Our target is the SpoIVB peptidase S55 domain-containing protein from Eubacteriales.

Target sequence: MFGTANPRFLSRVKNPAIPIGYRQDVKKGRACIRSSVSGELKDYEIEIQKIDHSSNRHNKDMVIRVTDPELLSLTGGIVQGMSGSPIIQNGKLIGAVTHVFIQDSTRGYGILVENMLGH

Starting minibinder: SLREKVIRLLEKAVEKARREAERYLESQIETLESVLEIVKRGLEEYVTIEPLPGGEEQYPITVEEDGVYLIAFVTEKGELLNAFRAYREPQ

Computed backbone of the complex, before any changes:
Amino acid sequence: MFGTANPRFLSRVKNPAIPIGYRQDVKKGRACIRSSVSGELKDYEIEIQKIDHSSNRHNKDMVIRVTDPELLSLTGGIVQGMSGSPIIQNGKLIGAVTHVFIQDSTRGYGILVENMLGH
Amino acid sequence: SLREKVIRLLEKAVEKARREAERYLESQIETLESVLEIVKRGLEEYVTIEPLPGGEEQYPITVEEDGVYLIAFVTEKGELLNAFRAYREPQ
Repeated sequence: MFGTANPRFLSRVKNPAIPIGYRQDVKKGRACIRSSVSGELKDYEIEIQKIDHSSNRHNKDMVIRVTDPELLSLTGGIVQGMSGSPIIQNGKLIGAVTHVFIQDSTRGYGILVENMLGH
Repeated sequence: SLREKVIRLLEKAVEKARREAERYLESQIETLESVLEIVKRGLEEYVTIEPLPGGEEQYPITVEEDGVYLIAFVTEKGELLNAFRAYREPQ
């Protein structure tokens, strides 16, 4: 079906490409992670608590916290299978989840998109 | 019968659930396969994500083709964690 959206055709868009955010637009505060942990690809609300643009170790560029009630209820936070999940802010890719905190599964680390793309 | 009705409902539910999961996983695998083919032509630099204690090293492997970035996260043991596509918007 060219040119006309059918509800069944809309369900074919499972993992659309994500527009990349600019470095200067990445901010602490509200963001989301995109994950299929529920069995369906969804955006779950998080808070970016810390951003480190100067690190030479990129596994901890960001500290994030899950705030989404559905995700907290479903998994208690970040689980290991969620590594690599896109972090999205204002509709733009700004990074990806790298690790969950050992002692606080509601929090984890992320890598900034500028450090994923090579340059 | 009621039993036959319940069986049919459960079968429908299983098929719908599998179809949703398979389509997302298929998208990730397609992206991963494209990354592999492009890496075969020459990728000289890799980013590594240092593991936490008891963890496994992760590799975000990123390539570009026709203005699209293809990103695959794999572990050092070859497990696919995630794969997706990204692009830069025109200024």

Every structure and every effect on binding here is computed by a model, not measured.

We begin by giving the binder Ile38→Lys + Thr62→Ser. Ile38 has no steady target contact, while Thr62 hydrogen-bonds to the backbone of target Met116 and rests on target Leu117. For this mutant, predicted association is strongly disfavored relative to the running best, our starting design. The binder shifts, and Ser62 keeps the Leu117 contact without the hydrogen bond, which may loosen this strand.

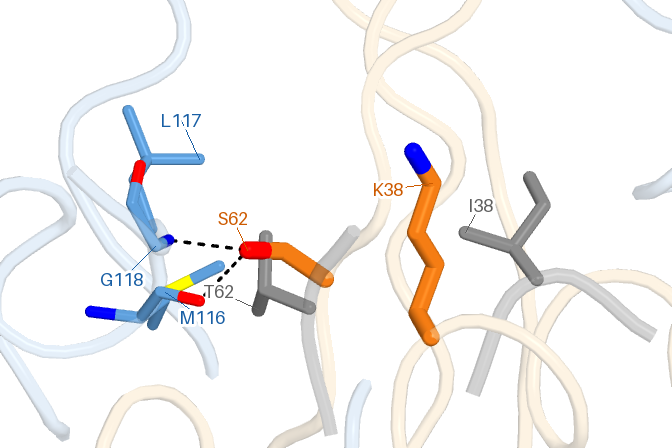
Thr62→Ser + Ile38→Lys near target Met116, Leu117 and Gly118, with old side chains gray, new ones orange and target residues blue. In every panel, a dashed line is a polar contact in that particular model; the description keeps to bonds found in a majority of the models.

Next is Ile49→Val + Tyr87→Arg. Ile49 touches target Asn59, Thr98 and Ile111; Tyr87 lies over target Ala17, Ile18 and Pro19, pairing backbones with Ile18 and Ile20. The predicted outcome is a loss. Val49 makes no steady contact, and Arg87 preserves the backbone pairing but stops packing against Ile18. Reduced nonpolar contact at either position could be responsible.

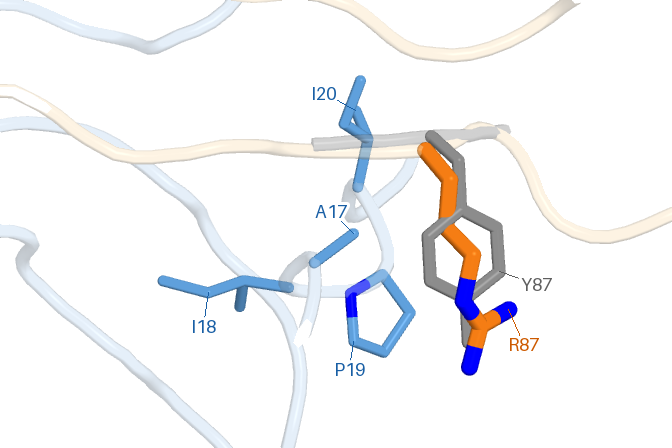
Tyr87→Arg beside target Ala17, Ile18, Pro19 and Ile20.

Now Val68→Tyr + Thr75→Ser, where neither original residue steadily touches the target. Predicted binding goes down. Tyr68 reaches target Pro7 and Arg12, Ser75 makes no lasting contact, and the binder moves. Perhaps accommodating the ring compromises the fit elsewhere.

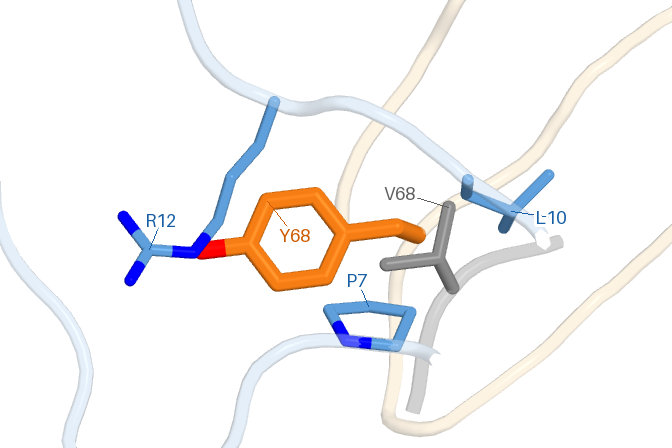
Val68→Tyr near target Pro7, Leu10 and Arg12.

Take Ile49→Tyr + Glu50→His + Pro51→Met + Phe73→Tyr. Besides the Ile49 contacts we just saw, Glu50's backbone bonds to target Asn59, Pro51 grazes target His99, and Phe73 sits against target Gly84, Ala96 and Met116. Against the running best, this mutant ranks far lower for predicted binding. In a shifted pose, Tyr49 and Met51 lack steady contacts, His50 bonds to target Asn115 instead, and Tyr73 loses Met116. Its hydroxyl may suit that nonpolar patch poorly, but we cannot separate the mutations.

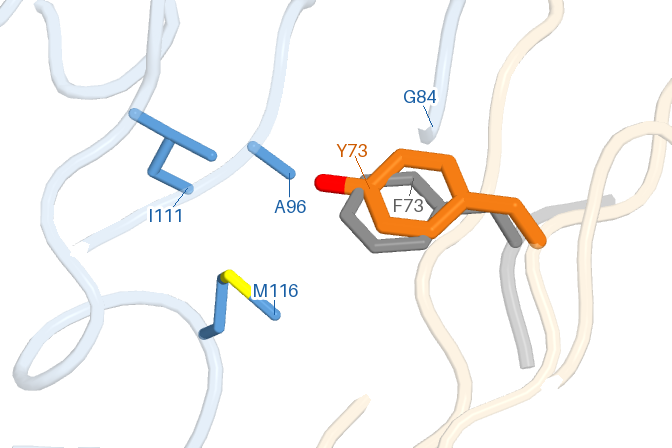
Phe73→Tyr among target Gly84, Ala96, Ile111 and Met116.

Then comes Ser27→Glu + Glu50→Phe + Pro53→Phe + Asp66→Gly. Ser27 brushes target Asn15, Glu50 has its bond to target Asn59, and the others make no steady contact. With these applied, binding is presumably much reduced. The binder repositions, with Glu27 against target Asn15, Phe50 against His58 and Ile111, and Phe53 against Arg57 while bonding to Asn59. These added contacts do not explain the loss.

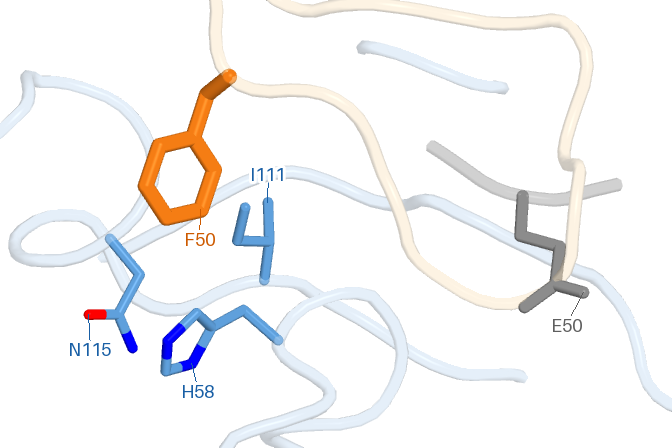
Glu50→Phe near target His58, Ile111 and Asn115, with the old binder laid onto the new pose.

Here we examine Leu81→Met + Ala86→Pro. Leu81 touches target Ser83, and Ala86 touches target Ile20. Predicted binding is sharply diminished, and the model cannot place the binder reliably. Position 86 lies between the binder's Arg85 and Tyr87, which both pair with the target backbone, so proline plausibly distorts an important strand.

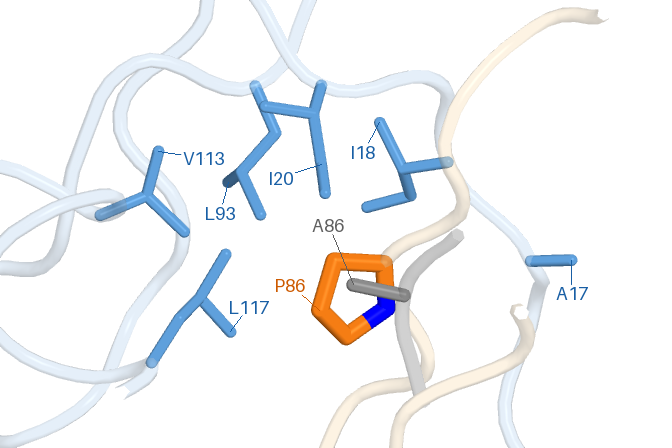
Ala86→Pro with target Ala17, Ile18, Ile20, Leu93, Val113 and Leu117.

On that same strand we try Asn82→Asp + Ala86→Gly. Asn82 rests against target Gly84, and Ala86 against target Ile20. The model strongly disfavors this mutant's association, again finding no trustworthy pose. Glycine, like proline, is a poor strand former, and it removes the methyl group beside Ile20. The new charge at 82 could also contribute.

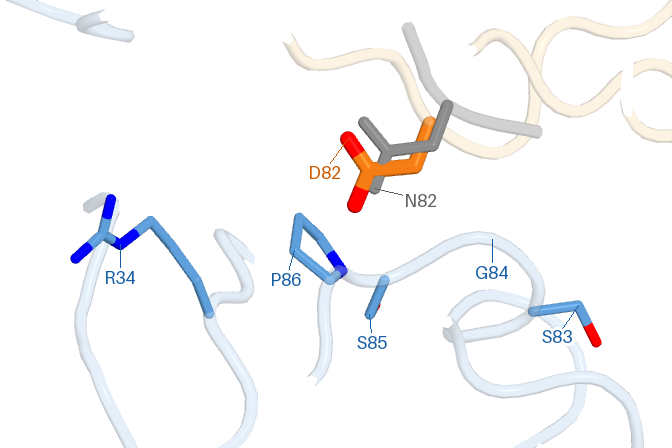
Asn82→Asp near target Arg34, Ser83, Gly84, Ser85 and Pro86, with the mutant laid onto the earlier pose.

We turn to Leu52→Ile + Tyr69→Gly. Leu52 contacts target His99, and Tyr69 covers target Ile20 and Leu117. The predicted outcome is a large loss. The binder shifts, Ile52 meets target Asn59 and Thr98, and Gly69 has no steady contact. Stripping the ring from a hydrophobic patch seems the likelier cause.

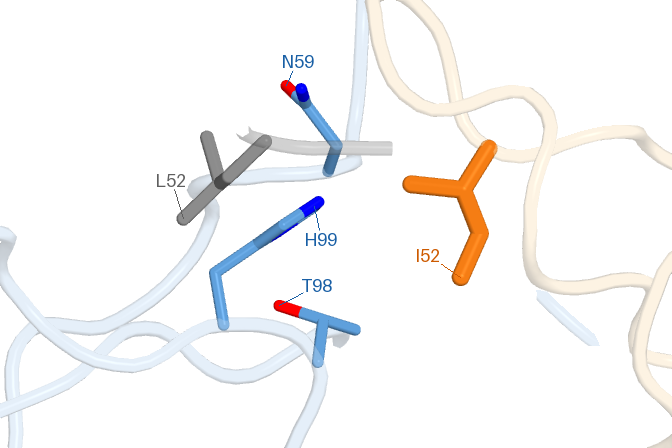
Leu52→Ile near target Asn59, Thr98 and His99, with the old binder laid onto the new pose.

Consider Ile49→Leu + Pro51→Ser. Again, Ile49 meets target Asn59, Thr98 and Ile111, and Pro51 skims target His99. Expected binding goes down steeply. In the altered pose Leu49 touches His99 instead, and Ser51 makes no steady contact. Every replacement of Ile49 has lost its original contacts, suggesting that shape matters, although none was tested alone.

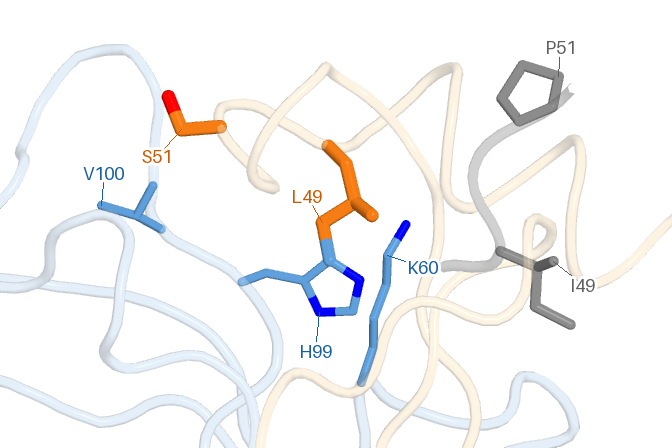
Ile49→Leu + Pro51→Ser near target Lys60, His99 and Val100, with the old binder laid onto the new pose.

Our next mutant is Leu25→Glu + Ser34→Glu + Leu70→Phe + Thr75→Ser, all at positions without steady target contact. Benchmarked against the running best, it ranks higher for predicted binding, so we carry all four forward. The pose changes: Phe70 meets target Phe9, binder Arg85 bonds to Phe9's backbone, and Glu25 grazes target Ser36. The aromatic pairing may help, but it is not isolated.

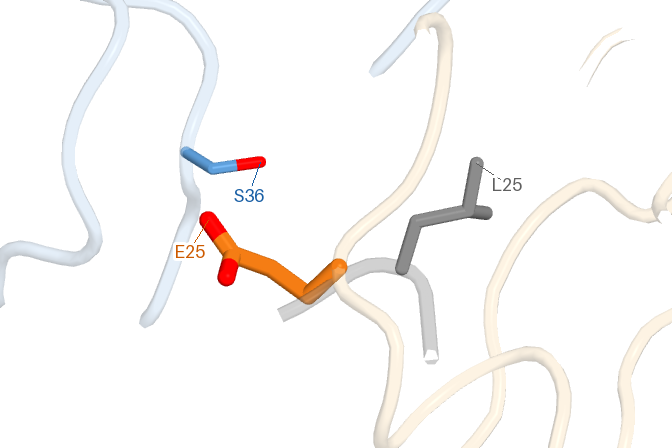
Leu25→Glu beside target Ser36.

From there we make Val68→Ala + Pro90→Glu. Val68 now touches target Phe9, while Pro90 has no steady contact. With these applied, binding is presumably about maintained, and we keep the running best. Neither new residue holds the target, though binder Glu25 and Glu30 gain contacts with target Ser36 and Ser11. The Val68 contact appears dispensable or compensated.

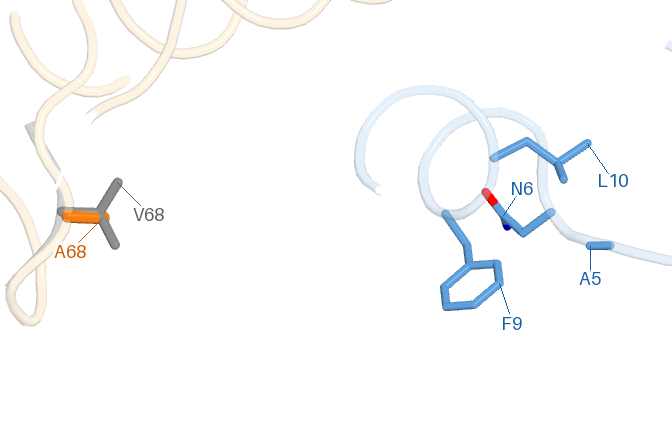
Val68→Ala near target Ala5, Asn6, Phe9 and Leu10.

Here the mutations are Tyr46→Val + Phe84→Tyr. Tyr46 has no steady contact, while Phe84 nestles against target Pro86, Leu93 and Met116. Predicted binding is essentially unaffected, so neither is kept. Val46 stays disengaged, and Tyr84 preserves the packing while bonding to the backbone of target Gly84. That bond may merely repay the cost of taking a hydroxyl out of water.

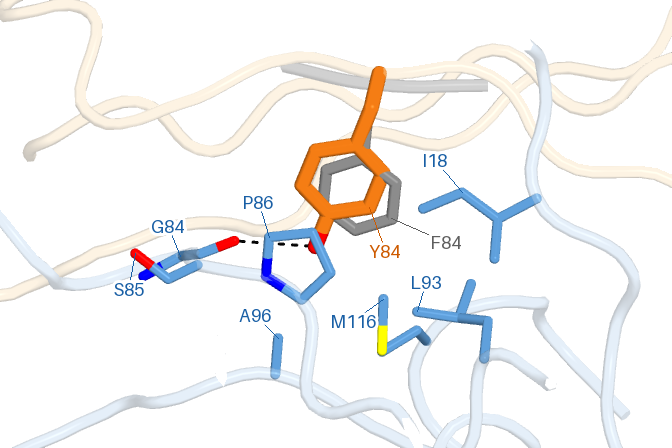
Phe84→Tyr among target Ile18, Gly84, Ser85, Pro86, Leu93, Ala96 and Met116.

We now revisit Ile38→Lys + Thr62→Ser. As before, Ile38 makes no steady contact, and Thr62 bonds to target Met116's backbone and touches target Leu117. This time, predicted association is favored over the running best, and both mutations stay. Lys38 remains disengaged and Ser62 only brushes its neighbors, but binder Thr48 gains target Met116 and Gly118, and binder Pro53's backbone bonds to target Asn59. The lost bond at 62 therefore cannot by itself explain our first result; the surrounding sequence evidently matters.

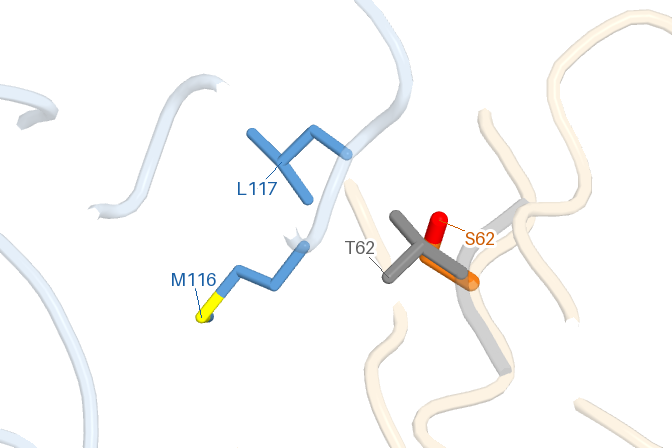
Thr62→Ser beside target Met116 and Leu117.

Next we try Glu25→Leu + Val68→Glu. Glu25 lightly touches target Ser36, Gly39, Glu40 and Leu41, and Val68 currently has no steady contact. The predicted outcome is a large loss. The pose shifts, Leu25 makes no lasting contact, Glu68 grazes target Ala17, and binder Thr48 loses its new partners. Glutamate may suit the strand at 68 less well than valine.

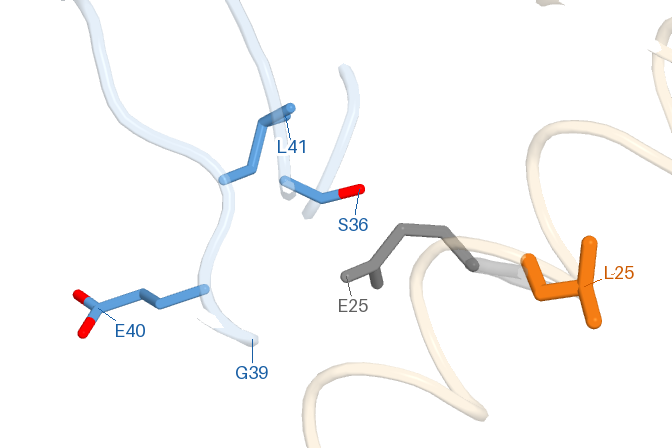
Glu25→Leu near target Ser36, Gly39, Glu40 and Leu41.

Now take Glu25→Leu + Pro60→Ile. Glu25 has those same light contacts, and Pro60 has no steady ones. Predicted binding goes up, and this becomes the running best. Leu25 settles against target Ser36 and Leu41, Ile60 against target Ile111 and Met116, and binder Tyr46 gains target Met116, Leu117 and Gly118. Isoleucine plausibly both regularizes the strand and covers hydrophobic surface. Since Leu25 appears in both mutants, their difference points to positions 60 and 68.

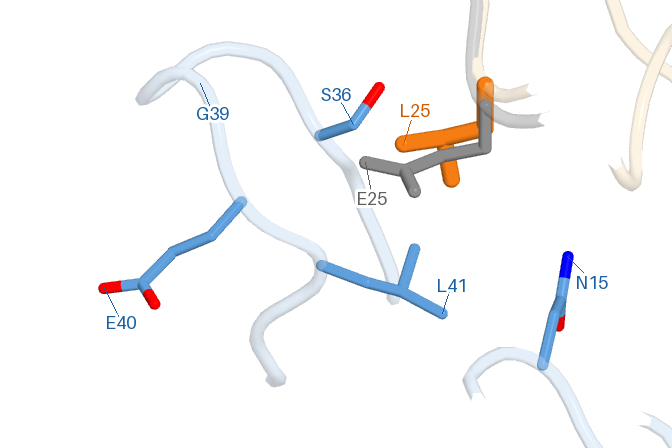
Glu25→Leu near target Asn15, Ser36, Gly39, Glu40 and Leu41.

Consider Ser27→Gln + Phe73→Leu. Ser27 now hydrogen-bonds to target Asn15, and Phe73 lies against target Gly84, Ala96 and Met116. This mutant ranks far below the running best for predicted binding. In a shifted pose, Gln27 touches Asn15 without the bond, Leu73 only skims Gly84, and binder Phe84 loses Met116. Both the short hydroxyl side chain and the flat ring may have fitted better.

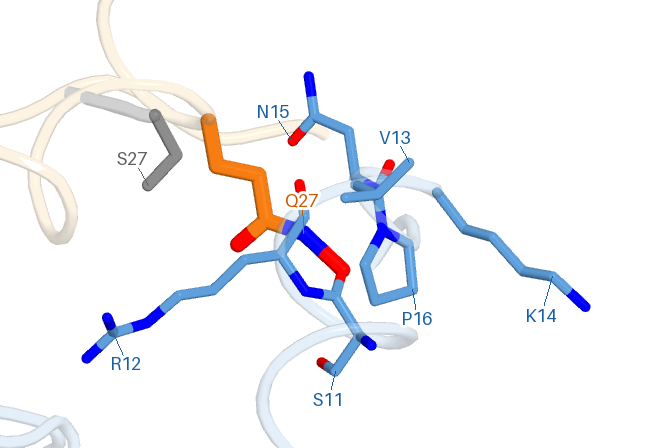
Ser27→Gln near target Ser11, Arg12, Val13, Lys14, Asn15 and Pro16.

Our best design overall thus carries Ser34→Glu + Ile38→Lys + Pro60→Ile + Thr62→Ser + Leu70→Phe + Thr75→Ser, with Leu25 restored. Its modelled interface is confident, and its predicted binding is far better than at the start.

Final sequence: SLREKVIRLLEKAVEKARREAERYLESQIETLEEVLEKVKRGLEEYVTIEPLPGGEEQYIISVEEDGVYFIAFVSEKGELLNAFRAYREPQ

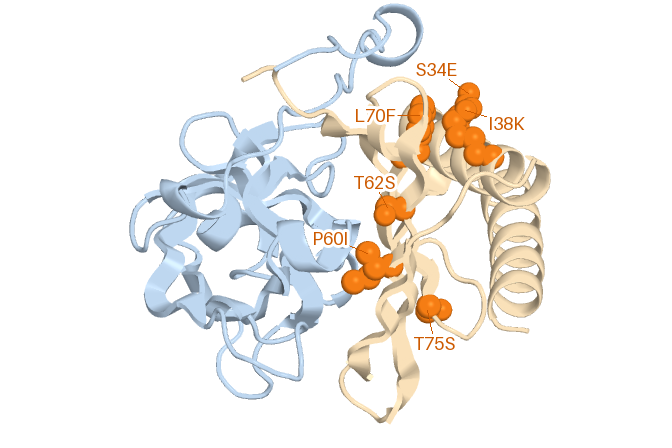
The final complex, with the target pale blue, the binder pale orange and side chains that differ from the start as orange spheres.

So what does this target want? The predictions favor an intact binder strand at 85–87 pairing with target Ile18 and Ile20, with alanine at 86 and tyrosine at 87. They favor hydrophobic cover around target Met116, Leu117 and Ile20, supplied by binder Ile60, Tyr69, Ile71, Phe73 and an aromatic at 84, where tyrosine appears tolerated. Around that core, the best design bonds Ser27 to target Asn15, and Glu50, Gln58 and Ser62 to the backbones of target Asn59, Thr98 and Met116, while Glu89 forms a salt bridge with target Lys92.

The predictions argue against proline or glycine at binder position 86, removing the ring at 69, replacing Ile49 or Phe73, and tyrosine or glutamate at 68. Each of those mutations came with others, so these are tendencies, and a mutation disfavored in one design may be favored in another.